The target was a DUF4926 domain-containing protein from a Chloroflexia bacterium.

Target sequence: MPLSEFSLVRLTTDRYVSEGVNQGAIGIILEVFDDGYIVEFSRPDGTTIAWLAVDGEDFELAPKVSATSPDRSPV

Starting antibody Fv, with VH and VL each numbered sequentially: VH: EVQLVESGGGLVQPGGSLRLSCAASGFSVKYKTLHWVRQAPGKGLEWVGALGGPDKTSYNSNLKSRFTISRDTSKNTVYLQMNSLRAEDTAVYYCARPGVLKSNIVLYYWGQGTLVTVSS VL: DIQMTQSPSSLSASVGDRVTITCRASESISNSLSWYQQKPGKAPKLLIYNTNNLLSGVPSRFSGSGSGTDFTLTISSLQPEDFATYYCKQDDIFTSTFGQGTKVEIK

In silico complex, binder last:
């Protein structure tokens, strides 16, 4: 199912390790395509790891996982 | 249906300027990447540059000082501004919309091109 | 910028011939390479992405191979509609480079 631009996501695969992005990395969708996404993955301090073309099957919504927290900031 | 229509080509003198338009239909250009690619008569394809969804621009290093890519979301159009034109800039200019296929970004949709002729 | 060098620049072949076109990247691009076909007066058309994946509708006589810096497009049995110019392209979100092209002409 397509997601909107600026959705927060978490990578659920190790397919992108050669690009410097590990499973569990947090990203933001920058562009939506019919069959994929451009995602900016960032370190916990907010610095960019990489921009990648990513399949929709390779990640999950991060706000869905993080939405159980009353505060969006990890502490 | 995704469609791209280039316009604004024509005859221009060396040293002149020209702005090409890529009118999109079937999608909004807001937050979308578009590319410009050119082809001189009898020559190969040359990537000119791209404007990404967050307005990040990338250019062929040989052209970047003279060419600028921008968008106007209200007109659903991406532009190529070309300055200080030279005879070697004579080409058909294509705009292209990328696709993502199995985690790979490729130039999937192409316009018909618009001819720019730089001649005295 | 990455440089993409195709070989040969042109070739003459007959219907039924096996045709091989090579593409070399100036640095490793992993498998991030696509192949395009262009006929005169037309925009280019994607054939192959990620080195060896045929786009839907592309005939199975086309195939791609390689990795890293050295890549090949093969047409196993050339058909009349395959006389065209072929381009490799390095695929990246931020930068992109075409090879100079290989013109396949009828012998």
């Amino acid at each position: 199912m397509p997601l909107s631009e600026f959705s927060l996501v978490r990578l659920t695969t190790d397919r992108y390790v050669s690009e410097g992005v590990n499973q569990g990395a947090i990203g933001i969708i920058l562009e939506v395509f019919d069959d994929g996404y451009i995602v900016e993955f960032s370190r916990p301090d907010g610095t960019t790891i990489a921009w990648l073309a990513v399949d929709g099957e390779d990640f999950e919504l991060a706000p869905k996982v993080s939405a159980t927290s009353p505060d969006r900031s990890p502490v | 249906e995704v469609q791209l229509v280039e316009s604004g080509g024509g005859l221009v003198q060396p040293g002149g300027s020209l702005r090409l338009s890529c009118a999109a239909s079937g999608f909004s250009v807001k937050y979308k990447t578009l590319h410009w690619v050119r082809q001189a008569p009898g020559k190969g394809l040359e990537w000119v540059g791209a404007l990404g969804g967050p307005d990040k621009t990338s250019y062929n290093s040989n052209l970047k000082s003279r060419f600028t890519i921008s968008r106007d979301t209200s007109k659903n159009t991406v532009y190529l501004q070309m300055n200080s034109l030279r005879a070697e800039d004579t080409a058909v200019y294509y705009c292209a919309r990328p696709g993502v296929l199995k985690s790979n970004i490729v130039l999937y949709y192409w316009g018909q091109g618009t001819l720019v002729t730089v001649s005295s | 910028d990455i440089q993409m060098t195709q070989s040969p620049s042109s070739l003459s072949a007959s219907v039924g011939d096996r045709v091989t076109i090579t593409c070399r990247a100036s640095e490793s691009i992993s498998n991030s390479l696509s192949w395009y076909q262009q006929k005169p007066g037309k925009a280019p058309k994607l054939l192959i992405y990620n080195t060896n994946n045929l786009l839907s509708g592309v005939p199975s006589r086309f195939s791609g191979s390689g990795s890293g810096t050295d890549f090949t497009l093969t047409i196993s049995s050339l058909q009349p509609e395959d006389f065209a110019t072929y381009y490799c392209k390095q695929d990246d979100i931020f930068t992109s480079t075409f090879g100079q092209g290989t013109k396949v002409e009828i012998k």

All structures and binding effects here came from computation, not measurement.

## Design 1

The VH K32V+T33M variant was predicted to bind far more weakly than its parent, the starting Fv. VH Lys32 had formed a salt bridge with target Glu5 and rested against target Glu31, while VH Thr33 hydrogen-bonded to Glu31. The variant could not be placed reliably, but nonpolar side chains probably suited these carboxylates poorly.

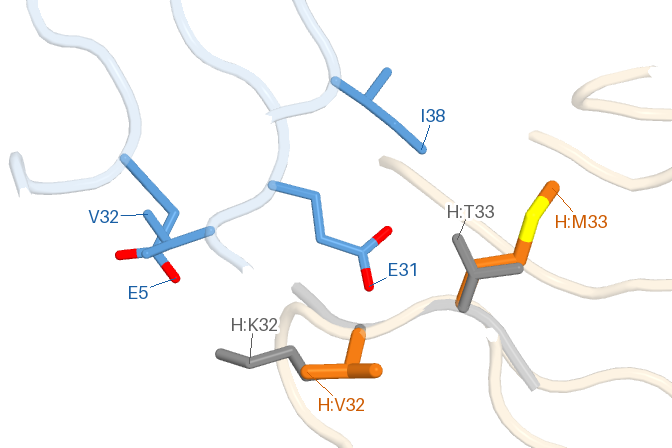
VH K32V+T33M laid onto the parent's pose near target Glu5 and Glu31, with old side chains gray, new ones orange and target residues blue. Dashes in these pictures mark polar contacts in a single prediction; some don't hold up in repeat predictions, and the text doesn't count them.

## Design 2

As a result of VH K32R+L101F, much predicted affinity was lost. Arginine preserved the charge that VH Lys32 offered target Glu5, and VH Leu101 had only grazed target Asp35. Added bulk may have mattered, but the old contacts did not explain the loss, and the new ones were uncertain.

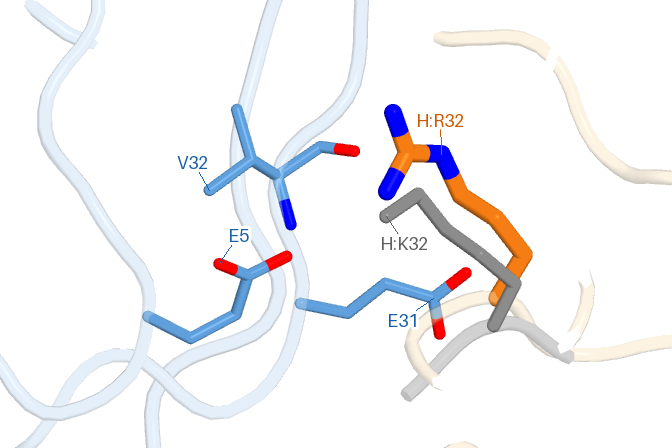
VH K32R overlaid on the parent's pose beside target Glu5, Glu31 and Val32.

## Design 3

Under VH T33K+G99W and VL F94L, modelled binding was much worse. VH Thr33 had hydrogen-bonded to target Glu31, VH Gly99 had brushed target Phe33, and VL Phe94 had leaned on target Trp51. No dependable pose emerged. Lysine complements glutamate in charge, but may have been too long to replace threonine here.

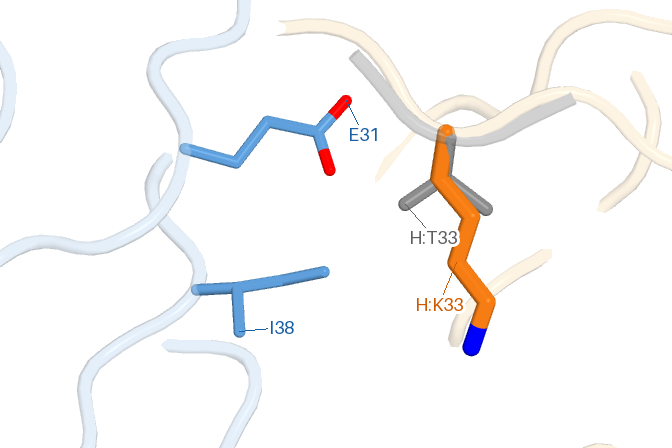
VH T33K overlaid on the parent's pose near target Glu31 and Ile38.

## Design 4

With VH V100G and VL F94W, the Fv was expected to bind far less strongly. VH Val100 had nestled against target Phe33, Gly36 and Ala53. The new arrangement was unresolved, but glycine presumably left that surface uncovered and loosened CDR-H3, while the larger VL ring may have crowded target Trp51.

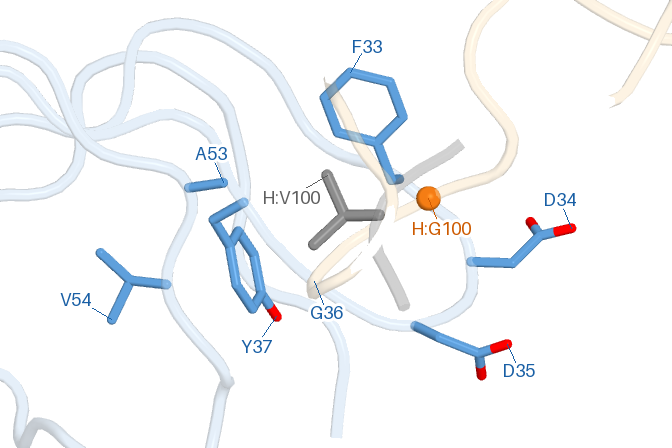
VH V100G overlaid on the parent's pose near target Phe33, Gly36 and Ala53.

## Design 5

Against the parent, VH Y31S+I105H gave much weaker predicted binding. VH Tyr31 had covered target Glu5 and Phe6, and VH Ile105 had met target Ile38. No convincing complex formed in the model, plausibly because both mutations traded hydrophobic surface for more polar groups.

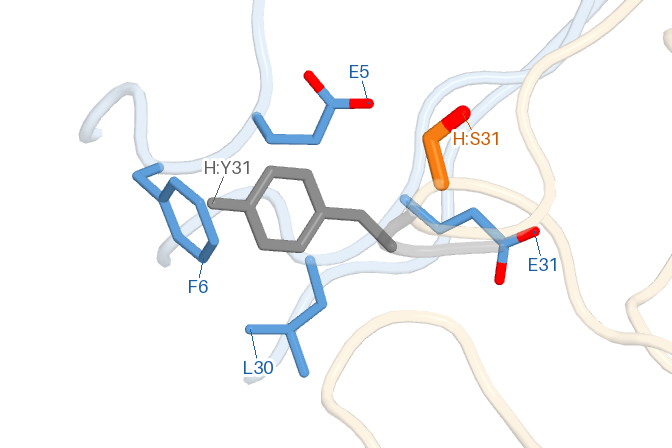
VH Y31S overlaid on the parent's pose near target Glu5 and Phe6.

## Design 6

VH P54Y+V100P brought a large loss of computed affinity. VH Pro54 had sat against target Trp51, and VH Val100 against the patch around target Phe33. The variant's pose was unclear, but removing a proline from CDR-H2 and adding one to CDR-H3 could have reshaped either loop.

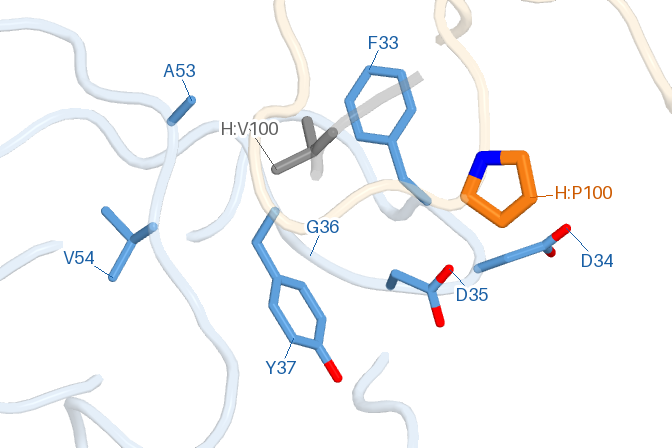
VH V100P overlaid on the parent's pose near target Phe33, Gly36 and Ala53.

## Design 7

Under VH G53S+P98S, predicted binding was worse. VH Gly53 had lain just within reach of target Glu31, and VH Pro98 had pressed on target Phe33. The serines' contacts were uncertain, though losing proline's rigid, nonpolar ring or glycine's backbone freedom might have been costly.

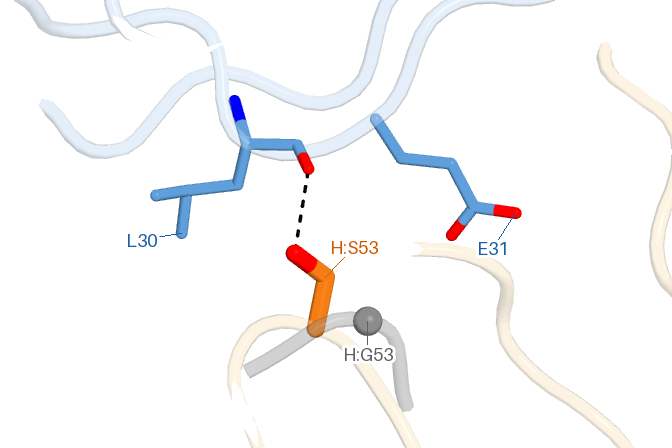
VH G53S with target Leu30 and Glu31.

## Design 8

Given VH G99E+S103D, the Fv was expected to bind much less strongly. VH Ser103 had hydrogen-bonded to target Arg15, Tyr16 and Asp55, whereas VH Gly99 had hardly engaged the target. No trustworthy pose was found. Both mutations added negative charge facing an acidic surface, so repulsion was a likely cause.

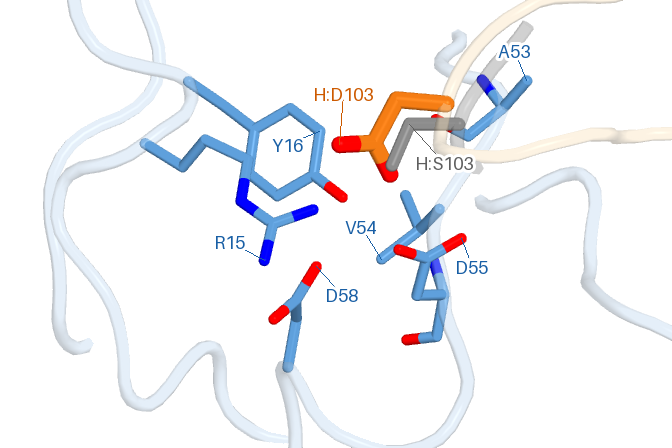
VH S103D overlaid on the parent's pose near target Arg15, Tyr16 and Asp55.

## Design 9

The VH Y31D+S103D variant also bound far more weakly than the parent in the prediction. Its contacts were undetermined, but one aspartate replaced the ring beside target Glu5 and Phe6, and the other removed the hydroxyl near target Asp55. Like charges probably clashed, although S103D's own share remained unknown.

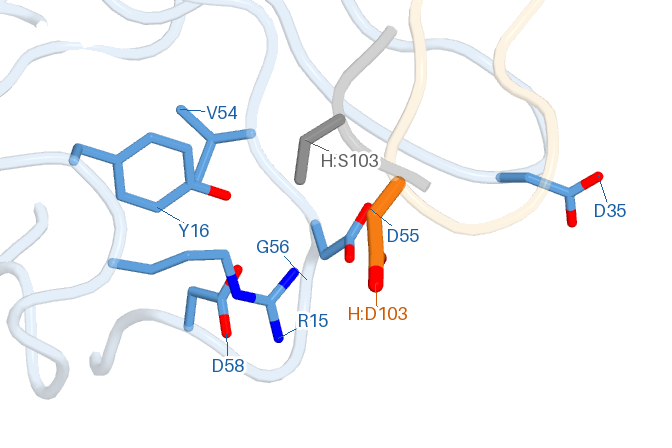
VH S103D overlaid on the parent's pose near target Arg15, Asp55 and Asp58.

## Design 10

As a result of VH G53K+P54F+K56F, predicted affinity fell sharply. VH Pro54 and Lys56 had both touched target Trp51, with VH Gly53 close to target Glu31. Aromatic rings often suit tryptophan, yet this design had no reliable pose, perhaps because the combined bulk distorted CDR-H2.

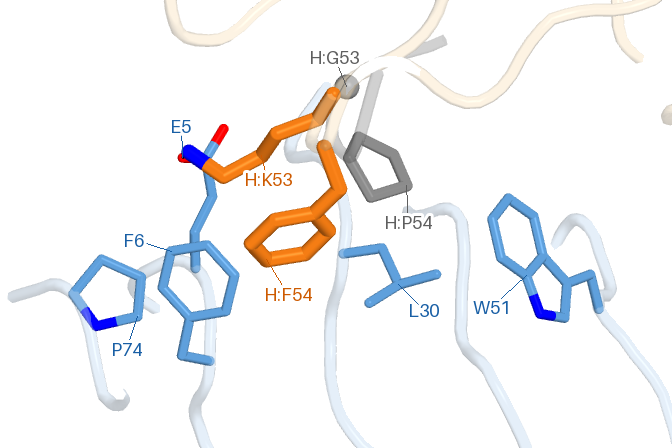
VH G53K+P54F with target residues including Phe6, Leu30 and Trp51.

## Design 11

Under VH Y31W+I105Q, computed binding was far worse, and the pose was again uncertain. Tryptophan kept an aromatic ring for target Phe6 but may have fitted less well than tyrosine. Glutamine, like histidine earlier, offered a polar group where VH Ile105 had matched the hydrophobic target Ile38.

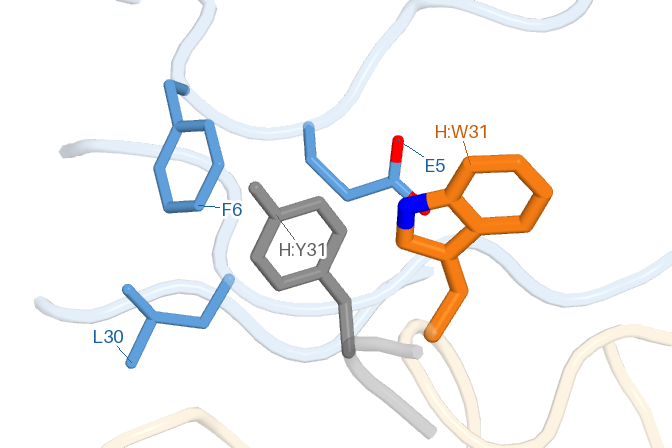
VH Y31W overlaid on the parent's pose near target Glu5, Phe6 and Leu30.

## Design 12

With VH K32Y+V100M, the Fv was expected to bind less strongly. Tyrosine could not reproduce the salt bridge from VH Lys32 to target Glu5. Methionine kept VH position 100 hydrophobic but was longer and more flexible than valine. With the new contacts in doubt, either mutation could have been responsible.

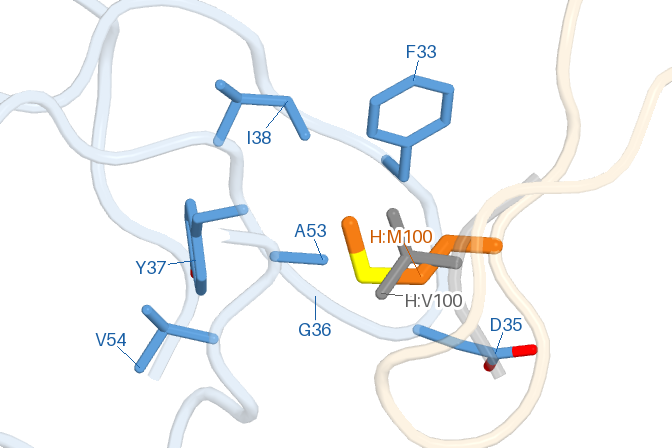
VH V100M with target residues including Phe33, Gly36 and Ala53.

## Design 13

The VH G52F+K56I variant was predicted to bind more tightly than the parent. VH Gly52 had made no lasting contact, whereas Phe52 packed against target Trp51, and VH Ile56 kept the contact that lysine had made with that ring. Together they probably gave the tryptophan a better hydrophobic enclosure. Elsewhere, VH Leu101 settled against target Asp35, and VH Tyr31 left target Glu5. This design became the parent.

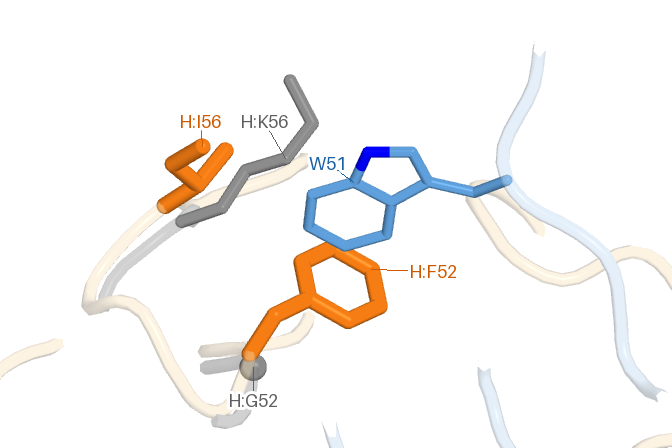
VH G52F+K56I with target Trp51.

## Design 14

VH G53A+K102R and VL S32Y caused a large loss of predicted affinity. VL Tyr32 gained packing and a hydrogen bond with target Glu19, which serine had not engaged. VH Arg102, like lysine, only skimmed target Asp55. VH Ala53 brushed target Leu30, Glu31 and Trp51, while its neighbour VH Pro54 lost its hold on Trp51. Even a methyl group may have displaced CDR-H2, consistent with the earlier designs that replaced Gly53. The parent was kept.

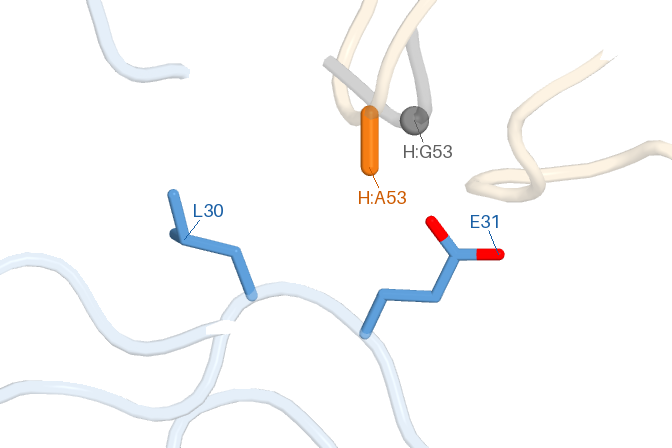
VH G53A near target Leu30 and Glu31, with the parent laid onto the new pose.

## Design 15

Under VH G99N+K102R and VL S96D, modelled binding was better. Where glycine had merely grazed target Phe33, VH Asn99 lay against target Asp34 and Asp35, hydrogen-bonding to both backbones and also to the Asp35 side chain. A small, neutral amide plausibly suited this acidic loop better than tryptophan or glutamate had.

VH Arg102 went from lysine's faint touch to a backbone hydrogen bond with target Asp55, while VL position 96 stayed out of steady contact. VH Arg97 also gained a hydrogen bond to the backbone of target Val32, and VH Tyr109 gained one to target Asp34. No mutation could be credited alone, and all three passed into the new parent.

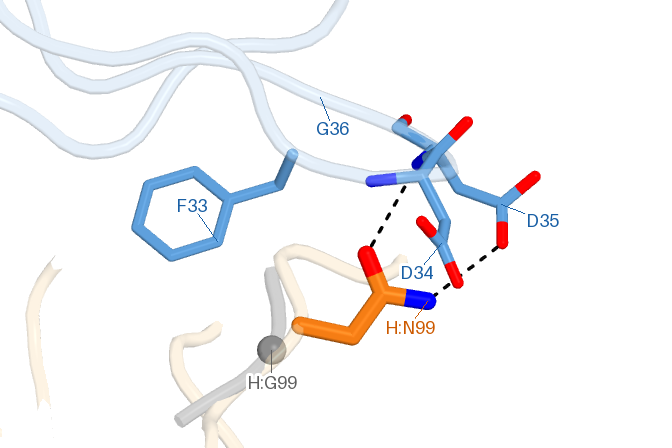
VH G99N with target Phe33, Asp34, Asp35 and Gly36.

## Design 16

Given VH R102K+S103F+Y109T, the Fv was expected to bind far less strongly. VH Phe103 still lay against target Arg15, Tyr16 and Asp55, but without serine's hydrogen bonds. VH Lys102 lost the backbone bond to Asp55. VH Thr109 no longer reached target Asp34, and VH Asn99 also lost its grip there. Packing apparently could not replace this polar network.

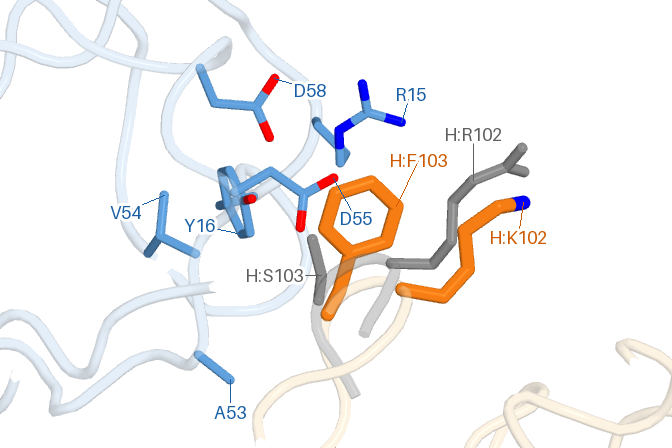
VH R102K+S103F with target residues including Arg15, Tyr16 and Asp55.

## What the predictions favored

Design 15 was the best overall, carrying VH G52F+K56I+G99N+K102R and VL S96D. It had a confidently modelled interface and was predicted to bind far better than the starting Fv.

Final sequence: VH: EVQLVESGGGLVQPGGSLRLSCAASGFSVKYKTLHWVRQAPGKGLEWVGALFGPDITSYNSNLKSRFTISRDTSKNTVYLQMNSLRAEDTAVYYCARPNVLRSNIVLYYWGQGTLVTVSS VL: DIQMTQSPSSLSASVGDRVTITCRASESISNSLSWYQQKPGKAPKLLIYNTNNLLSGVPSRFSGSGSGTDFTLTISSLQPEDFATYYCKQDDIFTDTFGQGTKVEIK

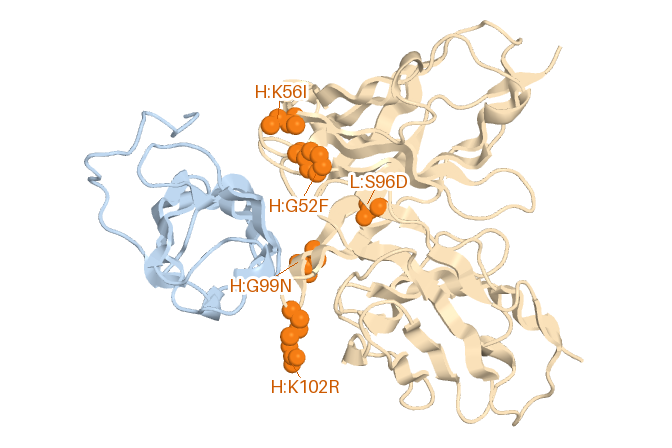
The final complex, with the target pale blue, the binder pale orange and side chains that differ from the start as orange spheres.

Because mutations always came in groups, each preference was an inference. The predictions favored hydrophobic cover for target Trp51, from VH Phe52, Pro54 and Ile56 and VL Ile93 and Phe94. They favored compact nonpolar residues at VH Pro98 and Val100 against target Phe33 and at VH Ile105 against target Ile38, with the VH Tyr31 ring on target Phe6.

The target's acidic residues were best met by positive charges and hydrogen-bond donors: VH Lys32 for Glu5, VH Thr33 and Arg97 for Glu31, and VH Asn99 and Tyr109 for the Asp34–Asp35 loop. The small hydroxyl of VH Ser103 suited target Arg15, Tyr16 and Asp55, supported by the backbone bond from VH Arg102.

The predictions disfavored designs that placed acids opposite target carboxylates, added a side chain at VH Gly53, put large rings at VH Pro54, altered VH Val100, made VH Ile105 polar, or traded established hydrogen bonds for bulk.